The target is an ArsR family transcriptional regulator from Actinomycetes.

Target sequence: MPHSDSESSDERNDSGTIRAADPTRVFAALSDDTRWRLLQRLGLSPASASGLAGEFTVSRQAIAKHLSILEDCGLVTSERVGREVRFSAAGSRLSAVGRTLEAVGSGWDRRLAAVKKAAERPR

Starting binder sequence: SDIILDQIADTKEMIRNRPEPTPRERAYFERLDDLEFLHGIVRDDPEAQAGIQFVVIRIRVYLLAN

Modelled complex:
Amino acid sequence: MPHSDSESSDERNDSGTIRAADPTRVFAALSDDTRWRLLQRLGLSPASASGLAGEFTVSRQAIAKHLSILEDCGLVTSERVGREVRFSAAGSRLSAVGRTLEAVGSGWDRRLAAVKKAAERPR
Amino acid sequence: SDIILDQIADTKEMIRNRPEPTPRERAYFERLDDLEFLHGIVRDDPEAQAGIQFVVIRIRVYLLAN
Repeated sequence: MPHSDSESSDERNDSGTIRAADPTRVFAALSDDTRWRLLQRLGLSPASASGLAGEFTVSRQAIAKHLSILEDCGLVTSERVGREVRFSAAGSRLSAVGRTLEAVGSGWDRRLAAVKKAAERPR
Repeated sequence: SDIILDQIADTKEMIRNRPEPTPRERAYFERLDDLEFLHGIVRDDPEAQAGIQFVVIRIRVYLLAN
């Protein structure tokens, strides 16, 4: 029987999306305050890199690099509208990312609660 | 460290700006108060500071998604 299954072929525009559920990469991406503010801003409305550069204190080249990092994590999507590229926050993927962060972060909830409890007990 | 305190304050403001915060969002506000307290206690512990920031980022993502 002929079989030609290739499970390793994730090509082109999907490689950034492959890492959307990687909590370490999401944490690194969002620990940068400029990238967080860009994501927040794109949650309100789509925008081009040129438009965002006019709104932020960083160069258009830096904006484009931040957007690429966010898109690689699956937090932002882009769409060609005429001659411009317009970026948006990836709404449903953002919900999935949030659930993943919650699942892996419960250990920190317990550790921090123990630290708080110890600090509140005089002996 | 000052960055984490700024992130906590900004995230609390996201909740304050909600017209009718849900019980979960109110619980997150209380959690952010706890994180602010803990930040001072664990000031010299970089791993614990990173854990605080992870929880803040988790809350931020929840608020933006909902």

All structures and outcomes described here were computed, and none was measured in an experiment.

The M14Y and L35F variant was predicted to bind far less avidly than the starting design, which remained the reference. In binder helix 1, M14 had rested against target W36, whereas the tyrosine met target Q40 instead. In helix 2, F35 reached target L112, which the leucine had only grazed, while binder I57 lost target S31. Leaving W36 may have been costly, but the two replacements could not be judged separately.

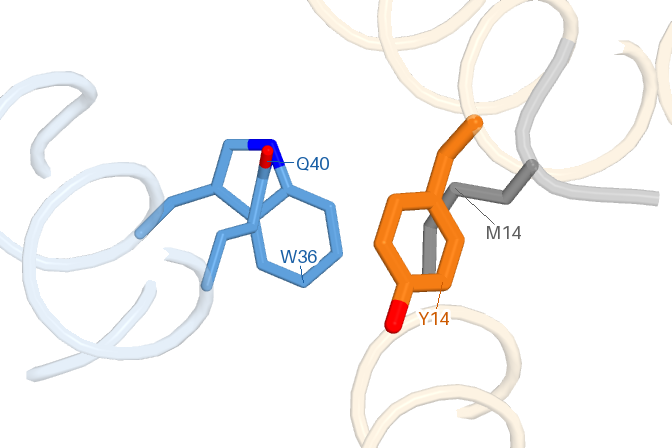
M14Y beside target W36 and Q40, with the old side chain in gray, the new one in orange and target residues in blue. Throughout, dashed lines are the polar contacts of just the one model drawn; the text goes by what most predictions agree on, which may be fewer bonds.

In the modelled complex, the D34Y and L38W variant was predicted to bind far less favorably than the reference. Both positions lay in binder helix 2. Y34 touched target L112 and K116 but could not keep the aspartate's salt bridge to K116. L38 had fitted against target L112, V115 and K116, and the tryptophan retained only K116. The larger rings apparently made a poor substitute for a charge pair and a compact aliphatic fit.

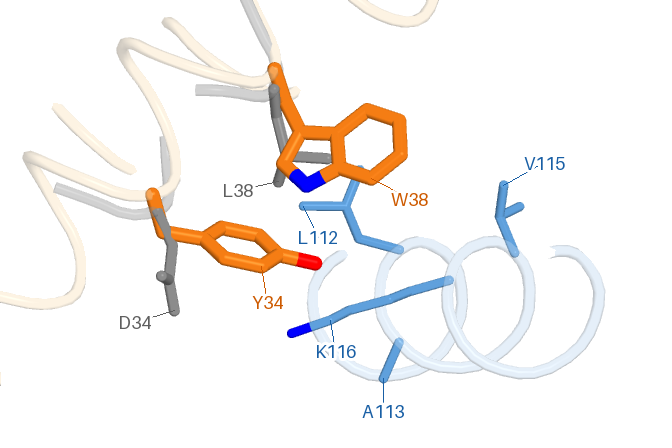
L38W and D34Y with target L112, V115 and K116.

With Q7E and L64Y, the modelled binder held the target far less firmly. No reliable placement of the complex emerged, so the new contacts were unknown. Previously, Q7 in binder helix 1 had brushed target S31 and D33, and L64 in helix 3 had nestled among target W36, L39, Q40 and L94. Charge repulsion from D33 and crowding by the tyrosine were both plausible, though neither was demonstrated.

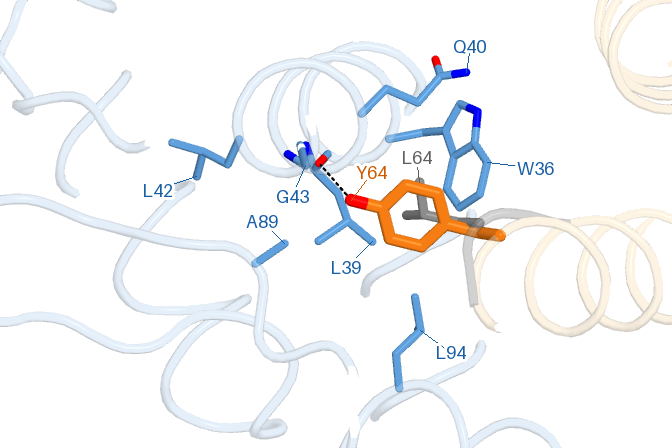
L64Y among target W36, L39, Q40 and L94.

The Q7M and R60F variant was expected to bind more tightly, and it became the reference. M7 settled against target W36, and F60, in helix 3, extended the arginine's W36 contact to target L39 and Q40. Binder D10 gained a hydrogen bond to W36, I3 reached target D32, and D6 came near the like charge of target D33. Binder M14 and L64 lost W36, and I57 lost target S31. Together, the new nonpolar side chains probably gave the tryptophan a better enclosure.

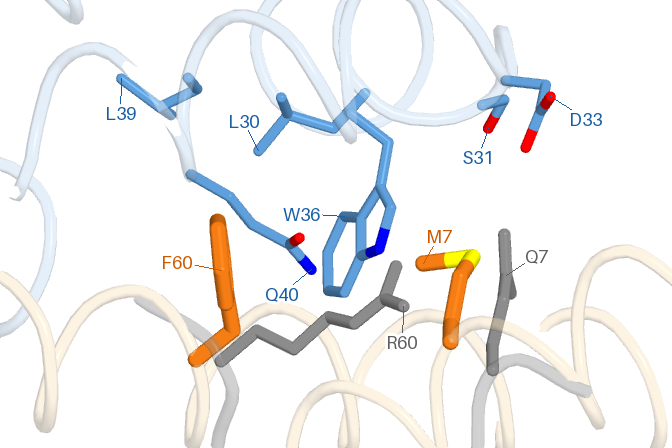
R60F and Q7M with target S31, D33, W36, L39 and Q40.

Predicted binding improved with A48L, which was carried into the reference. The alanine in binder helix 3 had scarcely reached target W108 and L112, whereas the leucine lay against target V115. The longer side chain likely filled spare room beside this hydrophobic surface. Binder D6 also moved away from target D33, possibly easing repulsion, although binder I3 lost target D32 and F37 lost target A119.

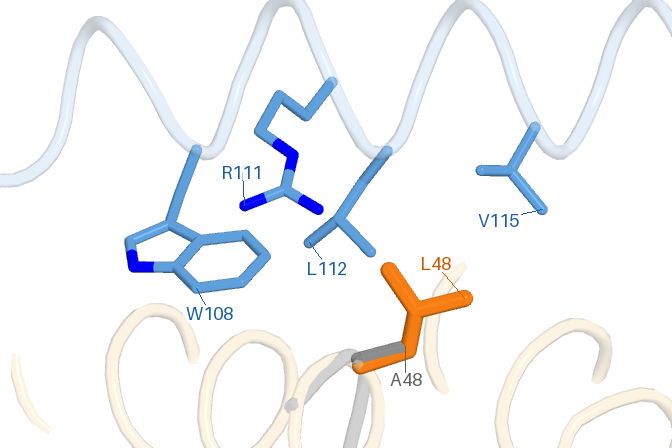
A48L near target W108, R111, L112 and V115.

The T11W variant was predicted to bind far less avidly than the reference and was discarded. T11 in binder helix 1 had skimmed target W36, and the tryptophan merely skimmed target Q40. Binder D10 lost both its hydrogen bond to W36 and its contact with Q40, and R24 lost its salt bridge to target E102. The I3 and F37 contacts returned, along with the unfavorable approach of D6 to target D33. The bulky ring seemed to disturb its neighbors while burying little itself.

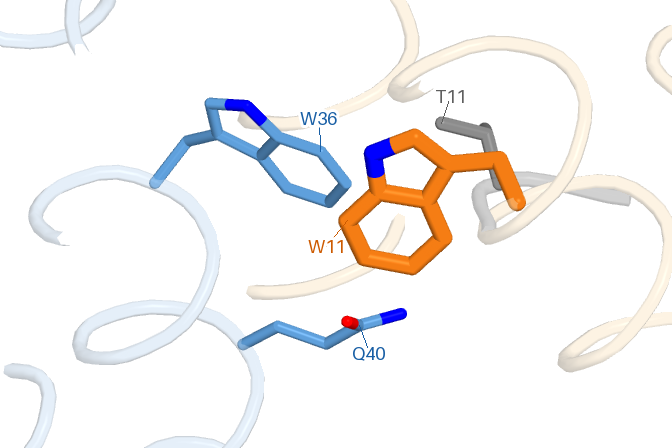
T11W beside target W36 and Q40.

In the modelled complex, the I3F and R58Q variant was predicted to bind more favorably, making it the new reference. In binder helix 1, I3 had touched only target S31, while F3 also spread across D32, D33 and W36. In helix 3, Q58 stayed against target L101 and E102 but gave up the arginine's salt bridge to D109 and hydrogen bond to the G105 backbone. Binder F54 additionally reached target P23 and W108. Broader aromatic packing may have outweighed the polar losses, though neither replacement was tested alone.

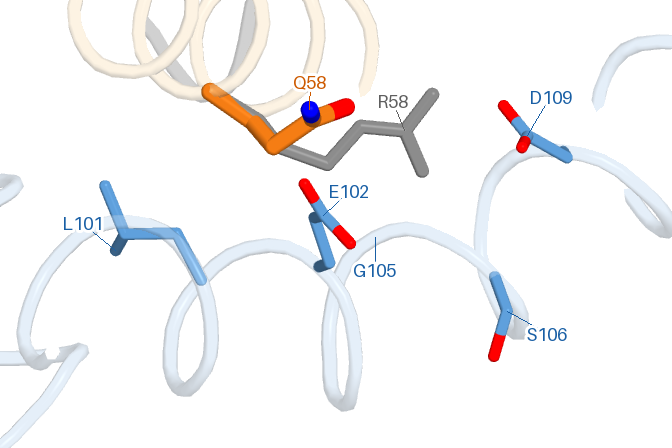
R58Q with target L101, E102, G105 and D109.

With R31K, the modelled binder held the target about as firmly, and the reference was unchanged. The lysine in binder helix 2 preserved the salt bridge to target D109 without the arginine's additional packing there, and binder D10 gained a hydrogen bond to target Q40. Either basic side chain appeared adequate opposite this aspartate.

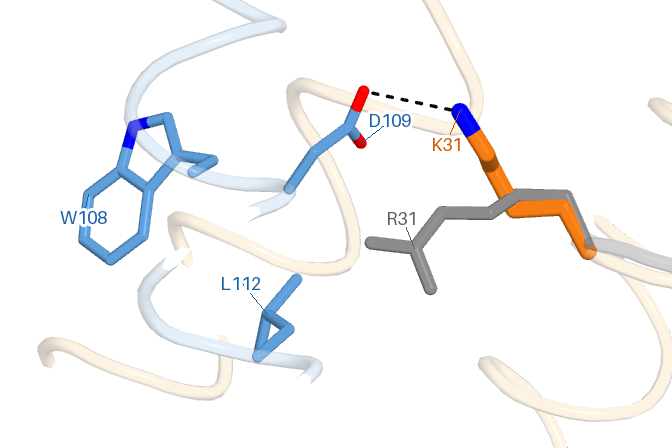
R31K near target W108, D109 and L112.

The M7R and L35M variant was expected to bind about as well as the reference and was not adopted. R7 kept the methionine's contact with target W36 and added a salt bridge to target D33, while M35 closed the gap to target L112. Binder F60 gained target L30, but F3 lost W36 and D10 lost its packing against target Q40. These gains and losses may have cancelled.

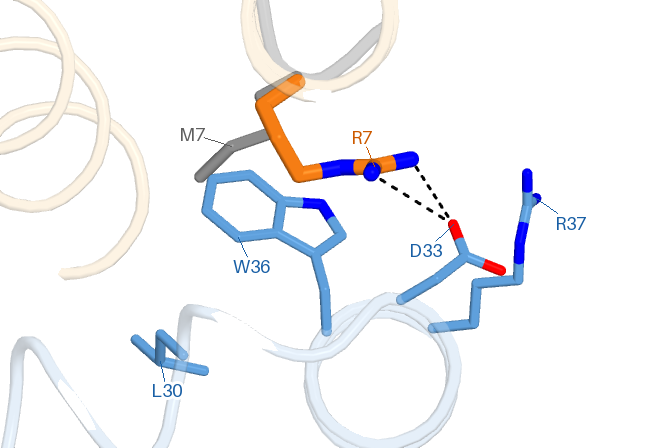
M7R with target L30, D33 and W36.

Predicted binding held with E47N, so the reference stood. E47 in binder helix 3 had formed a salt bridge with target R111, whereas the shorter, neutral asparagine made only glancing contact with target W108. Binder D10 again hydrogen bonded to target Q40. The bridge to R111 seemed to contribute little, as is common for charge pairs exposed to water.

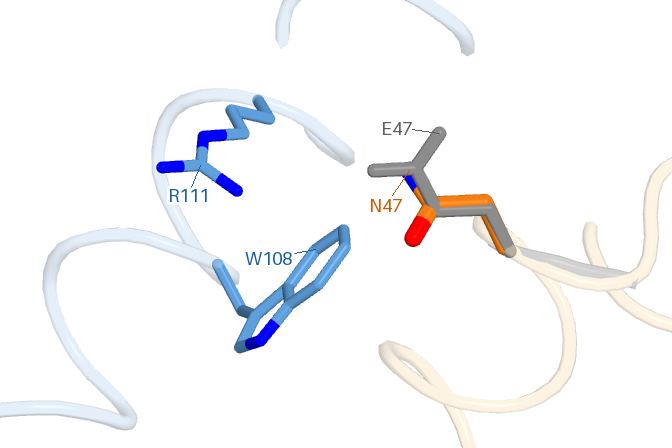
E47N beside target W108 and R111.

The R31N and G51M variant was predicted to bind about as avidly as the reference and was set aside. N31 exchanged the salt bridge to target D109 for a hydrogen bond. In binder helix 3, M51 lay against target W108 and L112, which the glycine had hardly reached. Binder E47 lost its bridge to target R111, and D10 bonded to target Q40. The added packing may have offset weaker electrostatics, or neither change mattered much.

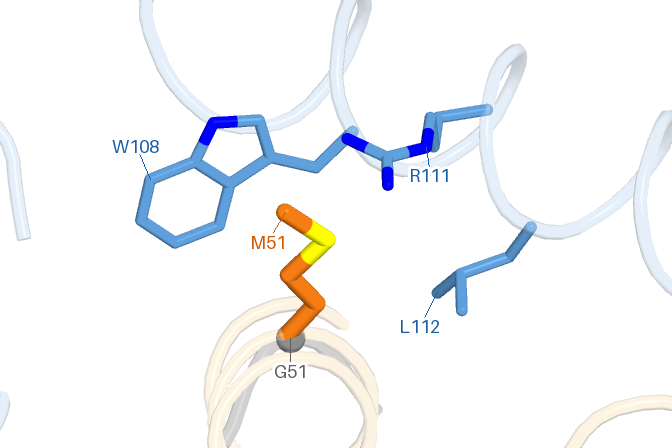
G51M near target W108, R111 and L112.

In the modelled complex, the E47L and L48Y variant was predicted to bind about as favorably as the reference, which was retained. L47 traded the salt bridge with target R111 for nonpolar contact with target W108. Y48 kept the leucine's contact with target V115 but shifted from R111 to W108. Because binder F54 lost W108 at the same time, the replacements probably redistributed the packing around this ring more than they added to it.

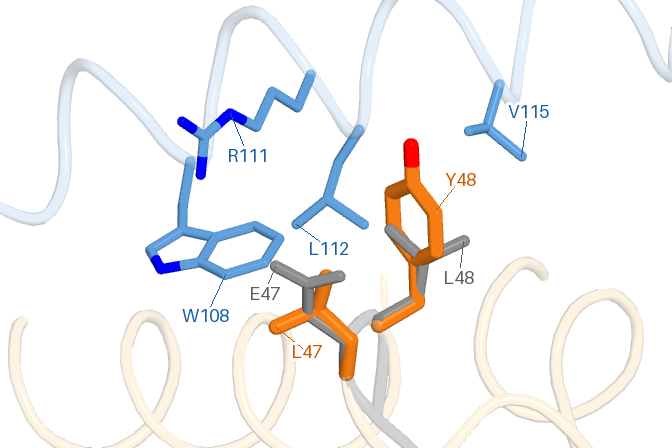
L48Y and E47L with target W108, R111 and V115.

With R24I and L38M, the modelled binder held the target just as firmly, and neither replacement was kept. In binder helix 2, R24 had paired with target E102, but the isoleucine found no lasting partner. M38 retained target L112 and K116 while losing V115, and binder D10 gained its hydrogen bond to target Q40. The E102 salt bridge thus looked dispensable, and a flexible aliphatic side chain seemed acceptable at position 38.

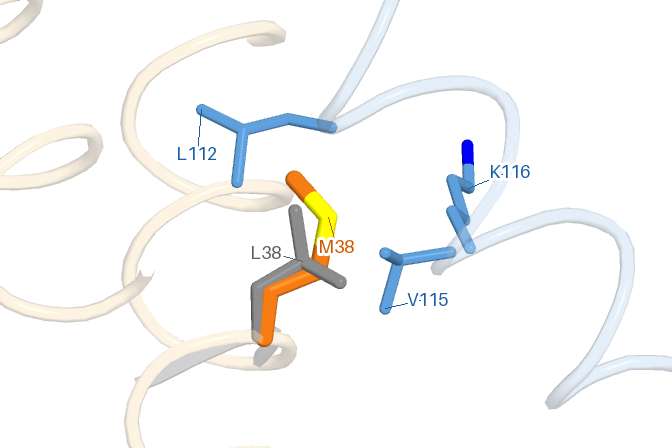
L38M against target L112, V115 and K116.

The M7Q and V61L variant was expected to bind about as well as the reference, which stayed in place. Q7 maintained contact with target W36 and hydrogen bonded to the backbone of target L30. In binder helix 3, V61 had touched target L101, while the leucine met L30 and L75 instead. Binder L64 gained target L94, and Q53 lost its hydrogen bond to target S31. That glutamine was tolerated again at position 7 suggested, without proving, that R60F had driven the earlier joint gain with Q7M.

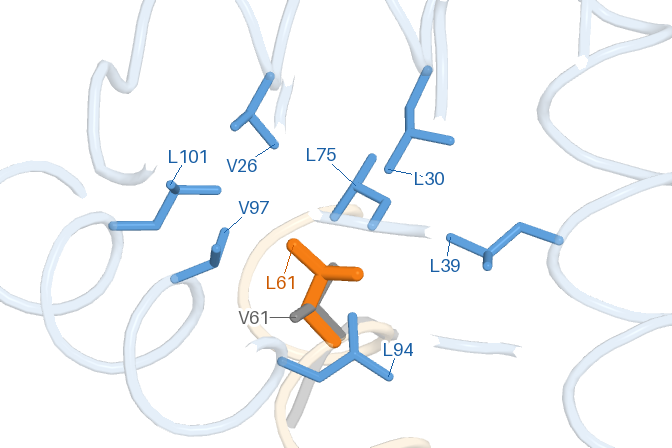
V61L among target L30, L75, L94 and L101.

Predicted binding worsened with M7L and I57V, and both were dropped. L7 still touched target W36, but binder D10 lost its hydrogen bond to that residue and its packing against target Q40. In binder helix 3, I57 had spanned target F27 and L30, while the smaller valine reached only L30. Either a gap over F27 or displacement of D10 by the branched leucine could have accounted for the decline.

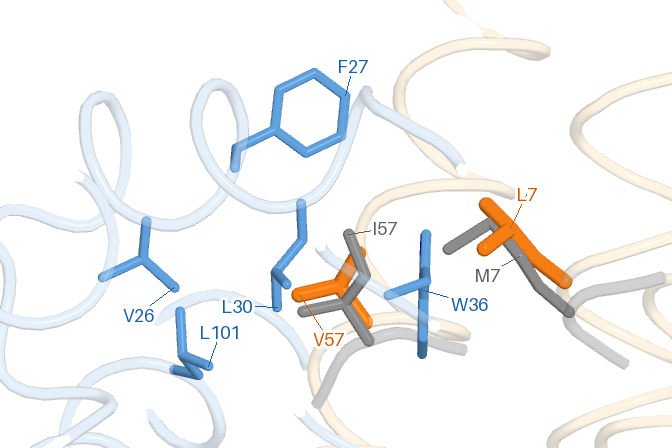
I57V and M7L with target F27, L30 and W36.

The A50K variant was predicted to bind about as avidly as the reference and was not carried forward. The lysine in binder helix 3 lay against target F27, which the alanine had only brushed. Binder D10 bonded to target Q40, and E47 lost its bridge to target R111. The extra reach toward F27 brought no evident net benefit.

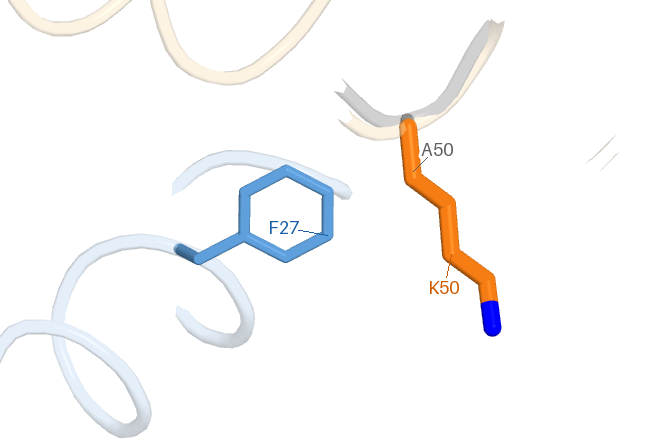
A50K beside target F27.

The best design overall combined I3F, Q7M, A48L, R58Q and R60F. It was predicted to bind far better than the starting design, with a confidently modelled interface.

Final binder sequence: SDFILDMIADTKEMIRNRPEPTPRERAYFERLDDLEFLHGIVRDDPELQAGIQFVVIQIFVYLLAN

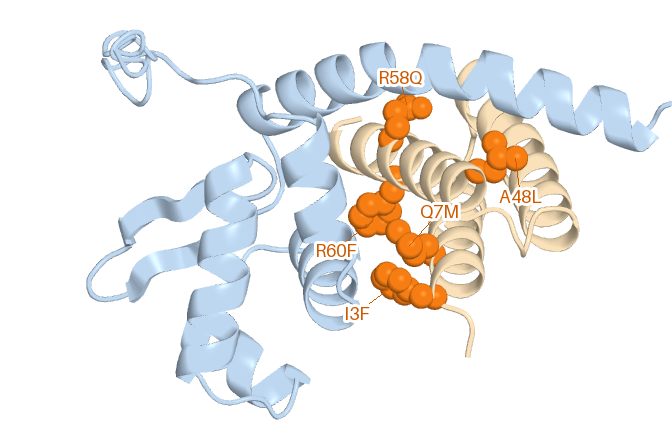
The final complex, with the target in pale blue, the binder in pale orange and side chains that differ from the start as orange spheres.

Overall, the predictions favored well-fitted nonpolar coverage of the target, carried largely by binder helix 3. F54 covered target F27, L101, V104 and W108, I57 bridged F27 and L30, and aliphatic residues at binder positions 61 and 64 met the neighboring target leucines. Around target W36, the favored arrangement had phenylalanines at binder positions 3 and 60, a hydrogen bond from D10, and an unbranched side chain at position 7, whether methionine, glutamine or arginine. Target L112, V115 and K116 suited leucine or methionine at binder position 38, with D34 paired to K116 and a residue larger than alanine, such as leucine, at position 48.

The predictions were indifferent to the salt bridges from binder positions 24, 31 and 47, and to extra contacts from positions 50 and 51. They disfavored tryptophan at binder position 11. Large aromatics at positions 14, 34, 35, 38 and 64, glutamate or leucine at 7, and valine at 57 also warranted caution, although each appeared only alongside another replacement. Both variants that broke the hydrogen bond from binder D10 to target W36 fared worse in the models, making it a contact worth preserving.